The starting design is a 64-residue minibinder, and the modelling cannot settle on where it sits against its target, a bacterial PhnB-like domain-containing protein. Every structure here is predicted, and every verdict on binding is computed from those structures rather than measured.

Target: MTIEFEVEGQKFTALNGGPQFKFTESISFVVNCGTQEEVDYFWDKLTADGGQESQCGWLKDKFGLSWQIVPTVLIDMLHDKDSRKSEHVMQAMLQMQKIDIKKLKAAYAGK

Starting design: GPQIDAVVIDEDGDVLTAPLKIEPRPDGSIRITAELEKDDTLYPFTIEIVDGEVTVTVEEIPLH

In silico complex, binder last:
């Protein structure tokens, strides 16, 4: 069973099979980057030609599709068992648009 | 390069993820595919971008 609909950064719903399976949010894509150079590359490429920067590594491309450009080290830092370190990293990330690994590492170290 | 994941939140609030495949096509369109899985059912989806218009198609394939 197939459902087609337009996406332009708008919420959409796909009713397909049972139980009722709905896409109640926009479909988004997560790019898992190993380096700052990869973060910068995808950030620049995906925001080009009418894309829009957003917070915490989020962006919308020129087609209205949502992306998050995420360094893998961020995931590890947020899952640190020392809640002070993970909270410092969270607070630093909340201040960013494009994620800066050096700033995350500084926050993680308590600087 | 880096792994790209599709992330979808279903009506129950569950987060579904799958690896994304991006295929530019000879006619200039772009085809994006992934396969989401929930409760022993596979949901292949396709996003096609043709002349700036985006179309989403979802299928349902039971795994049993």

Each mutant is made from, and compared with, the best design so far, called the parent.

## Position 20

Problem: If we change L to A at position 20, is predicted binding stronger or weaker?

Solution: Much stronger. The binder now takes a definite pose, with A20, in a loop, resting against the target's F29. Perhaps leucine is too bulky to allow this fit, though there is no reliable earlier pose to compare. This mutant becomes the parent.

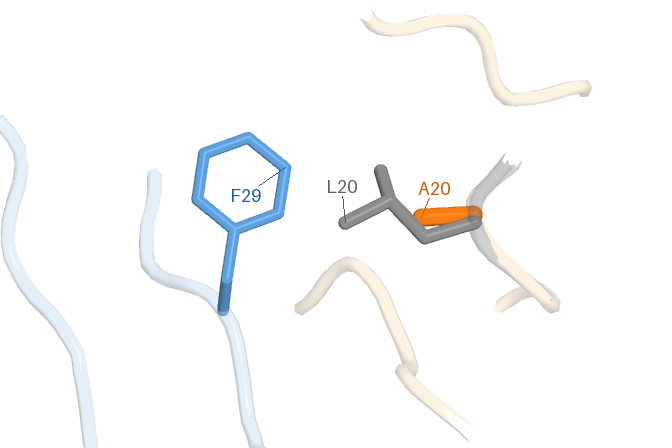
L to A at position 20 near target F29, with the old binder laid onto the new pose; the old side chain is gray, the new one orange and target residues blue. Throughout, dashed lines are the polar contacts of just the one model drawn; the description keeps to bonds found in a majority of the models.

## Positions 6 and 43

Problem: Judge A to G at position 6 with Y to E at position 43: does predicted binding drop?

Solution: Yes, sharply. In the binder's first strand, A6 lies against target F29, whereas glycine only grazes S28 and F29. In its fifth, Y43 meets target F21 and F23, whereas glutamate finds no lasting partner. The pose moves, and binder V8 and I22 lose target I27 and W67. Either mutation could be responsible, since both remove nonpolar surface.

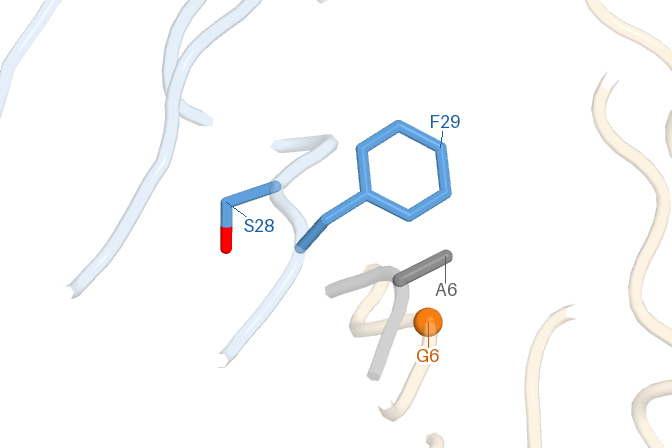
A to G at position 6, with target S28 and F29.

## Positions 3 and 6

Problem: Do Q to L at position 3 and A to Y at position 6 make a better or worse predicted binder?

Solution: A far worse one. The parent's Q3, in the opening loop, hydrogen-bonds to target N32, and its A6 touches F29, but the mutant has no dependable pose. Tyrosine may crowd the interface, although we cannot separate the two mutations.

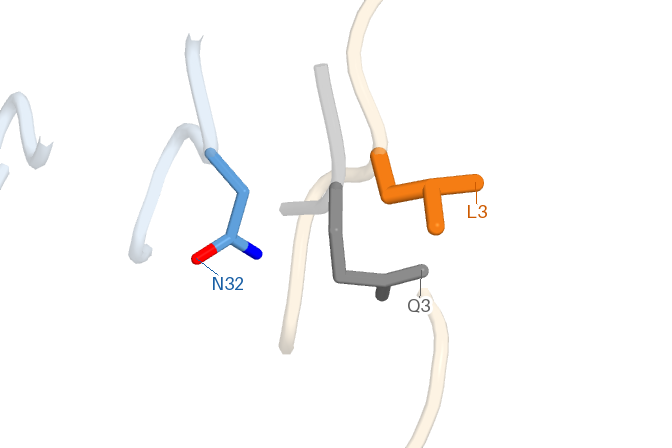
Q to L at position 3, with target N32.

## Position 49

Problem: How does I to D at position 49 change predicted binding?

Solution: It erodes it. Both side chains reach from the fifth strand to the target's F63, but the pose shifts. A charged carboxylate is probably a poor substitute for isoleucine beside an aromatic ring.

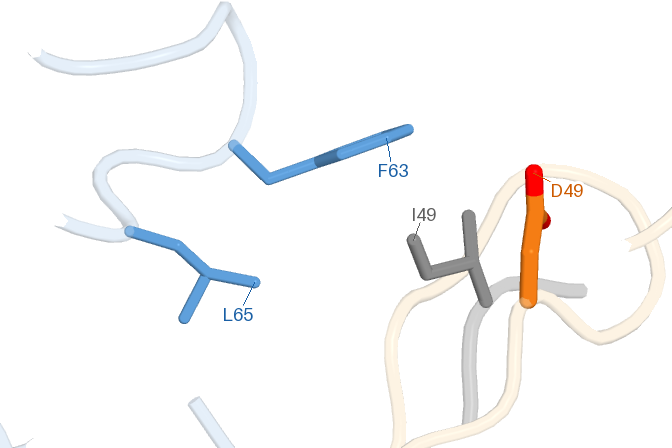
I to D at position 49, with target F63 and L65.

## Positions 9 and 49

Problem: Is I to Y at position 9 with I to A at position 49 a predicted gain or loss?

Solution: A loss. Y9 keeps the first strand's backbone hydrogen bond to target S26, but A49 falls short of F63. The binder repositions, making new contacts with target F21 and T13 while its A20 leaves F29. Both replacements of I49 suggest that its hydrophobic bulk matters, though Y9 may contribute here.

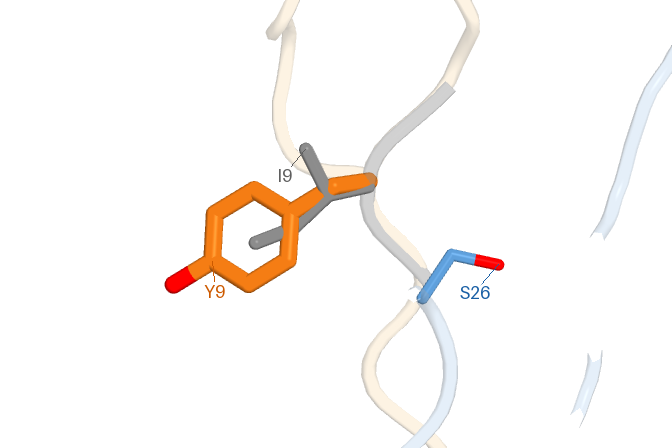
I to Y at position 9 near target S26, with the old binder laid onto the new pose.

## Position 52

Problem: With G to M at position 52, would you expect a stronger or weaker binder?

Solution: Neither; predicted binding is comparable. The loop glycine only brushes target F63, while methionine lies against both K62 and F63. Binder E11 also gains a salt bridge to target K22. These extra contacts bring no clear benefit, so the parent stays.

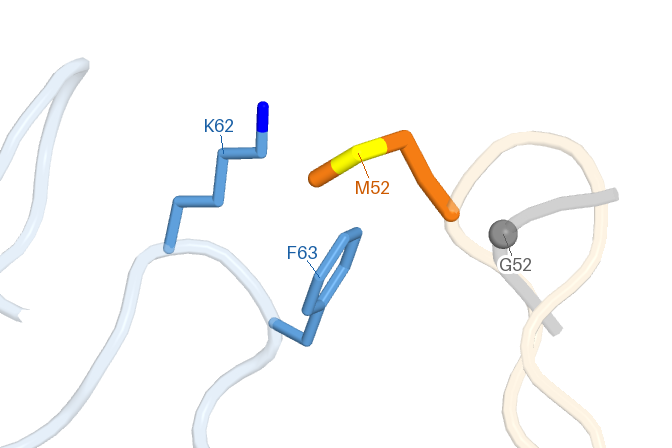
G to M at position 52, with target K62 and F63.

## Position 17

Problem: Consider T to R at position 17: does predicted binding fall?

Solution: No, it holds steady. T17, in the second strand, has no persistent target contact. Arginine just reaches target V30 and N32 in a shifted pose, apparently too lightly to matter. We keep the parent.

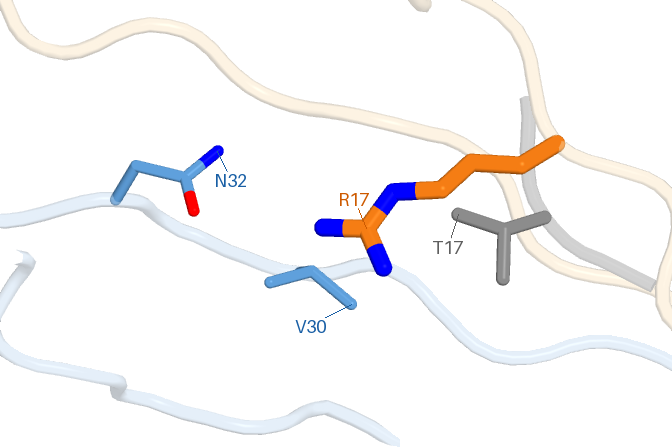
T to R at position 17, with target V30 and N32.

## Position 59

Problem: Does E to Q at position 59 make the predicted binder better or worse?

Solution: Neither. E59, in the sixth strand, skims target N16, and glutamine loses even that as the pose moves. The charge seems dispensable at this fringe position, and the parent is unchanged.

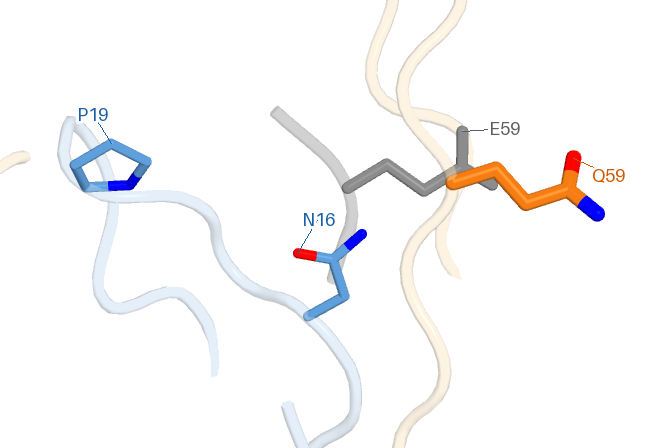
E to Q at position 59, with target N16 and P19.

## Positions 6 and 17

Problem: What do A to M at position 6 and T to R at position 17 do to predicted binding?

Solution: They boost it. The pose adjusts, and where A6 touches only target F29, the long, flexible methionine covers both I27 and F29. R17 again brushes V30 and N32. Because arginine alone makes little difference, methionine is the likelier cause, though it is not tested alone. Both mutations pass into the new parent.

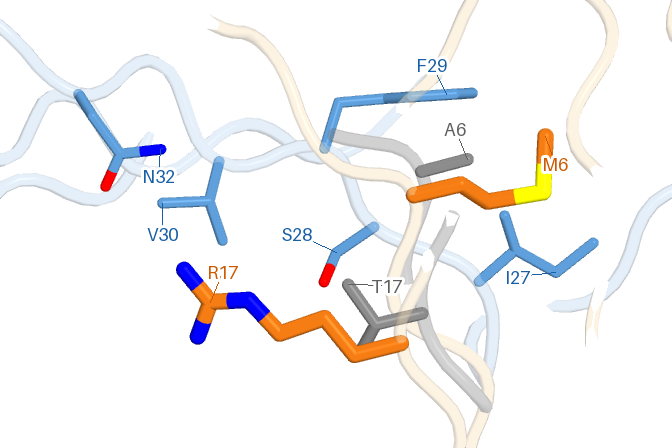
A to M at position 6 and T to R at position 17, with target I27, F29, V30 and N32.

## Positions 3 and 5

Problem: Would Q to L at position 3 with D to Y at position 5 be a gain or a loss in predicted binding?

Solution: A loss. The backbone pairings of position 3 with target N32 and position 5 with V30 survive. However, Q3 and D5 each make a further hydrogen bond to N32, and both disappear. That amide seems to prefer polar partners, though we cannot apportion the cost.

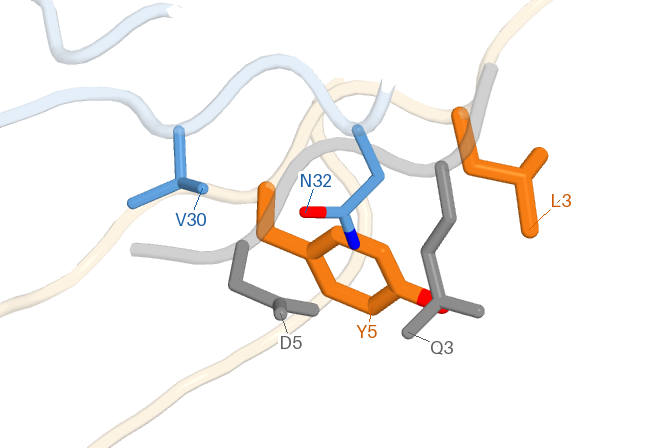
Q to L at position 3 and D to Y at position 5, with target V30 and N32.

## Positions 6 and 17 again

Problem: After M to L at position 6 and R to T at position 17, is predicted binding stronger or weaker?

Solution: Weaker. Leucine keeps target F29 but misses I27, and threonine gives up arginine's light contacts. Binder F45 also loses I27, and new contacts with target F21 and S26 do not compensate. Methionine's reach again looks useful, although two positions change.

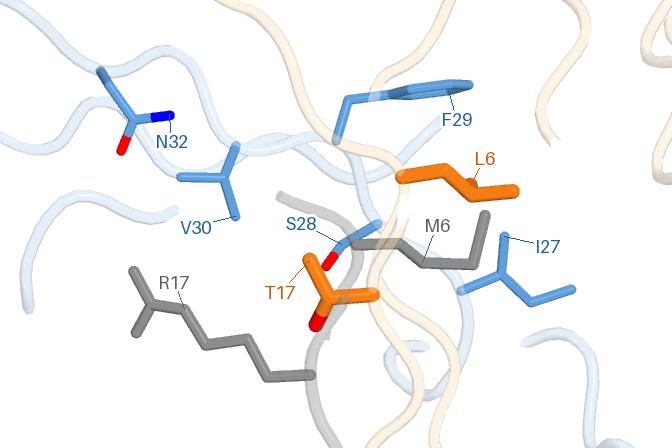
M to L at position 6 and R to T at position 17, with target I27, F29, V30 and N32.

## Position 2

Problem: Judge P to E at position 2: does predicted binding drop?

Solution: Yes, it drops. Proline, in the opening loop, nestles against target V31 and the helix residue F42, while glutamate merely grazes N32. This nonpolar patch probably suits a compact ring better than a charge.

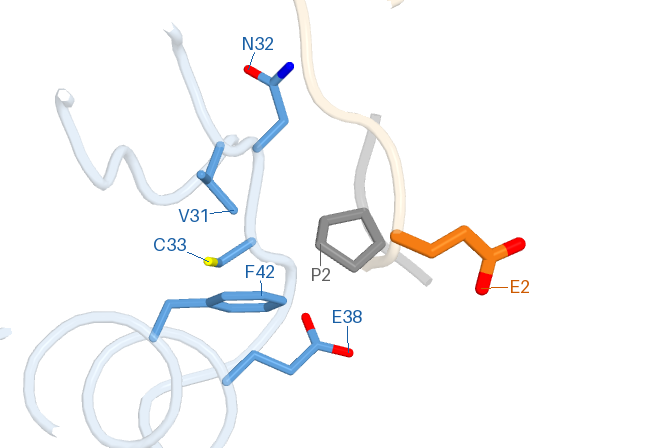
P to E at position 2, with target V31, N32, E38 and F42.

## Position 4

Problem: Does I to Y at position 4 give a better or worse predicted binder?

Solution: A much worse one. I4, in the first strand, fits against target V31 and W67. Tyrosine retains only V31, and an added hydrogen bond from binder Q3 to target N32 does not rescue it. The larger, hydroxyl-tipped ring probably fits this spot badly.

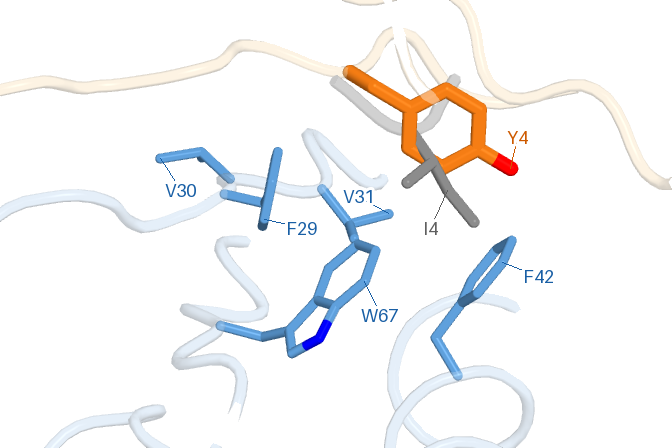
I to Y at position 4, with target F29, V31, F42 and W67.

## Position 60

Problem: How does E to A at position 60 affect predicted binding?

Solution: It leaves it about as is. E60, in the sixth strand, has no regular partner. Alanine touches target E8, and binder R17 gains a hydrogen bond to target N32, but these seem to add little. The parent stays.

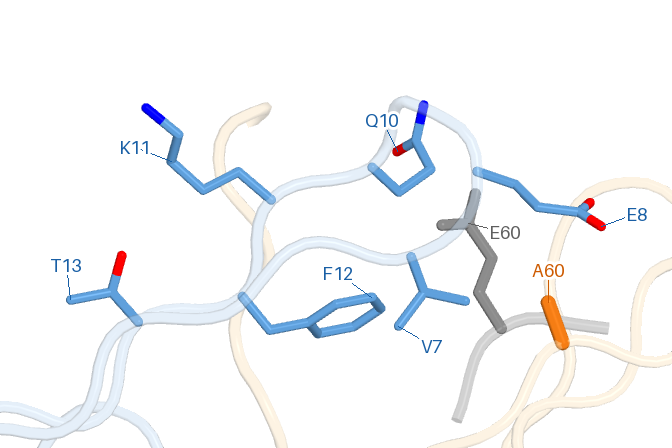
E to A at position 60, with target E8 and its neighbours.

## Position 45

Problem: Is F to Y at position 45 a predicted gain or loss?

Solution: A gain. This fifth-strand ring stays against target I27 and now also hydrogen-bonds to E25, presumably through the added hydroxyl. Tyrosine seems to suit a spot where nonpolar surface borders an acidic residue. This mutant becomes the parent.

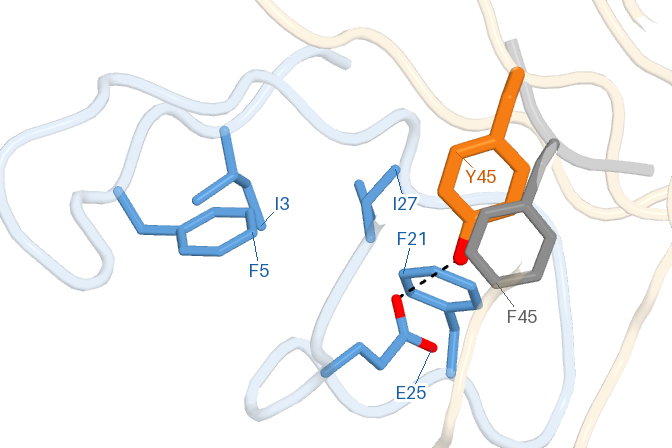
F to Y at position 45, with target F21, E25 and I27.

## Position 7

Problem: With V to A at position 7, is predicted binding stronger or weaker?

Solution: Weaker. The backbone hydrogen bond to target S28 remains, but binder A20 loses F29 and Y45 loses its bond to E25, despite new contacts with S26 and V30. Valine favors strand geometry more than alanine does, so it may help hold the interface in place.

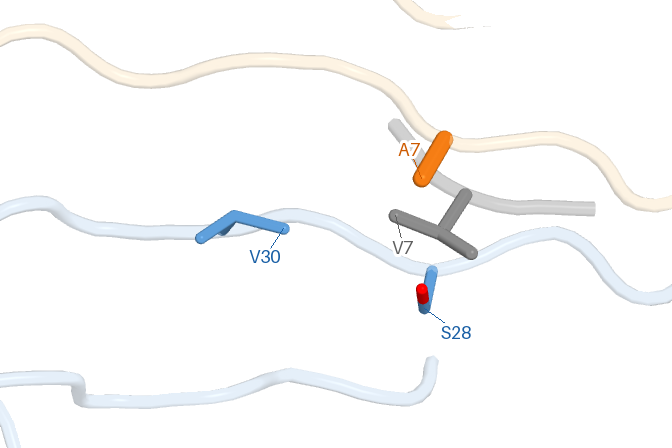
V to A at position 7, with target S28 and V30.

## What the target wants

The best design carries M6, R17, A20 and Y45. It has a confidently modelled interface and far better predicted binding than the start.

Final design: GPQIDMVVIDEDGDVLRAPAKIEPRPDGSIRITAELEKDDTLYPYTIEIVDGEVTVTVEEIPLH

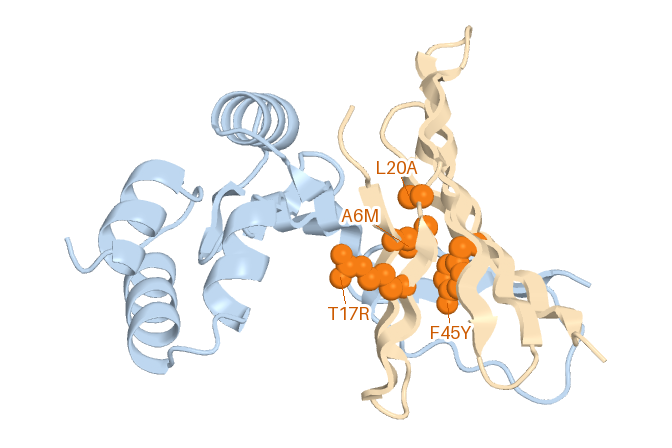
The final complex, with the target pale blue, the binder pale orange and side chains that differ from the start as orange spheres.

The predictions favor a binder that pairs a strand with the target's, joining the backbones of binder positions 3, 5, 7 and 9 to target N32, V30, S28 and S26. Between these, they favor well-fitted nonpolar side chains: P2 against target V31 and F42, I4 against V31 and W67, and M6 across I27 and F29. Polar Q3 and D5 suit target N32, and position 7 prefers valine to alanine.

Beyond that strand, they favor a small residue at position 20, which joins binder I32 and I47 around target F29. They also favor Y45 spanning target I27 and E25, and hydrophobic I49 against F63.

They argue against acidic residues at positions 2 and 49 and tyrosine at position 4, and less certainly against glycine, leucine or tyrosine at 6 or glutamate at 43. Single mutations at the margins, at positions 17, 52, 59 and 60, make little predicted difference.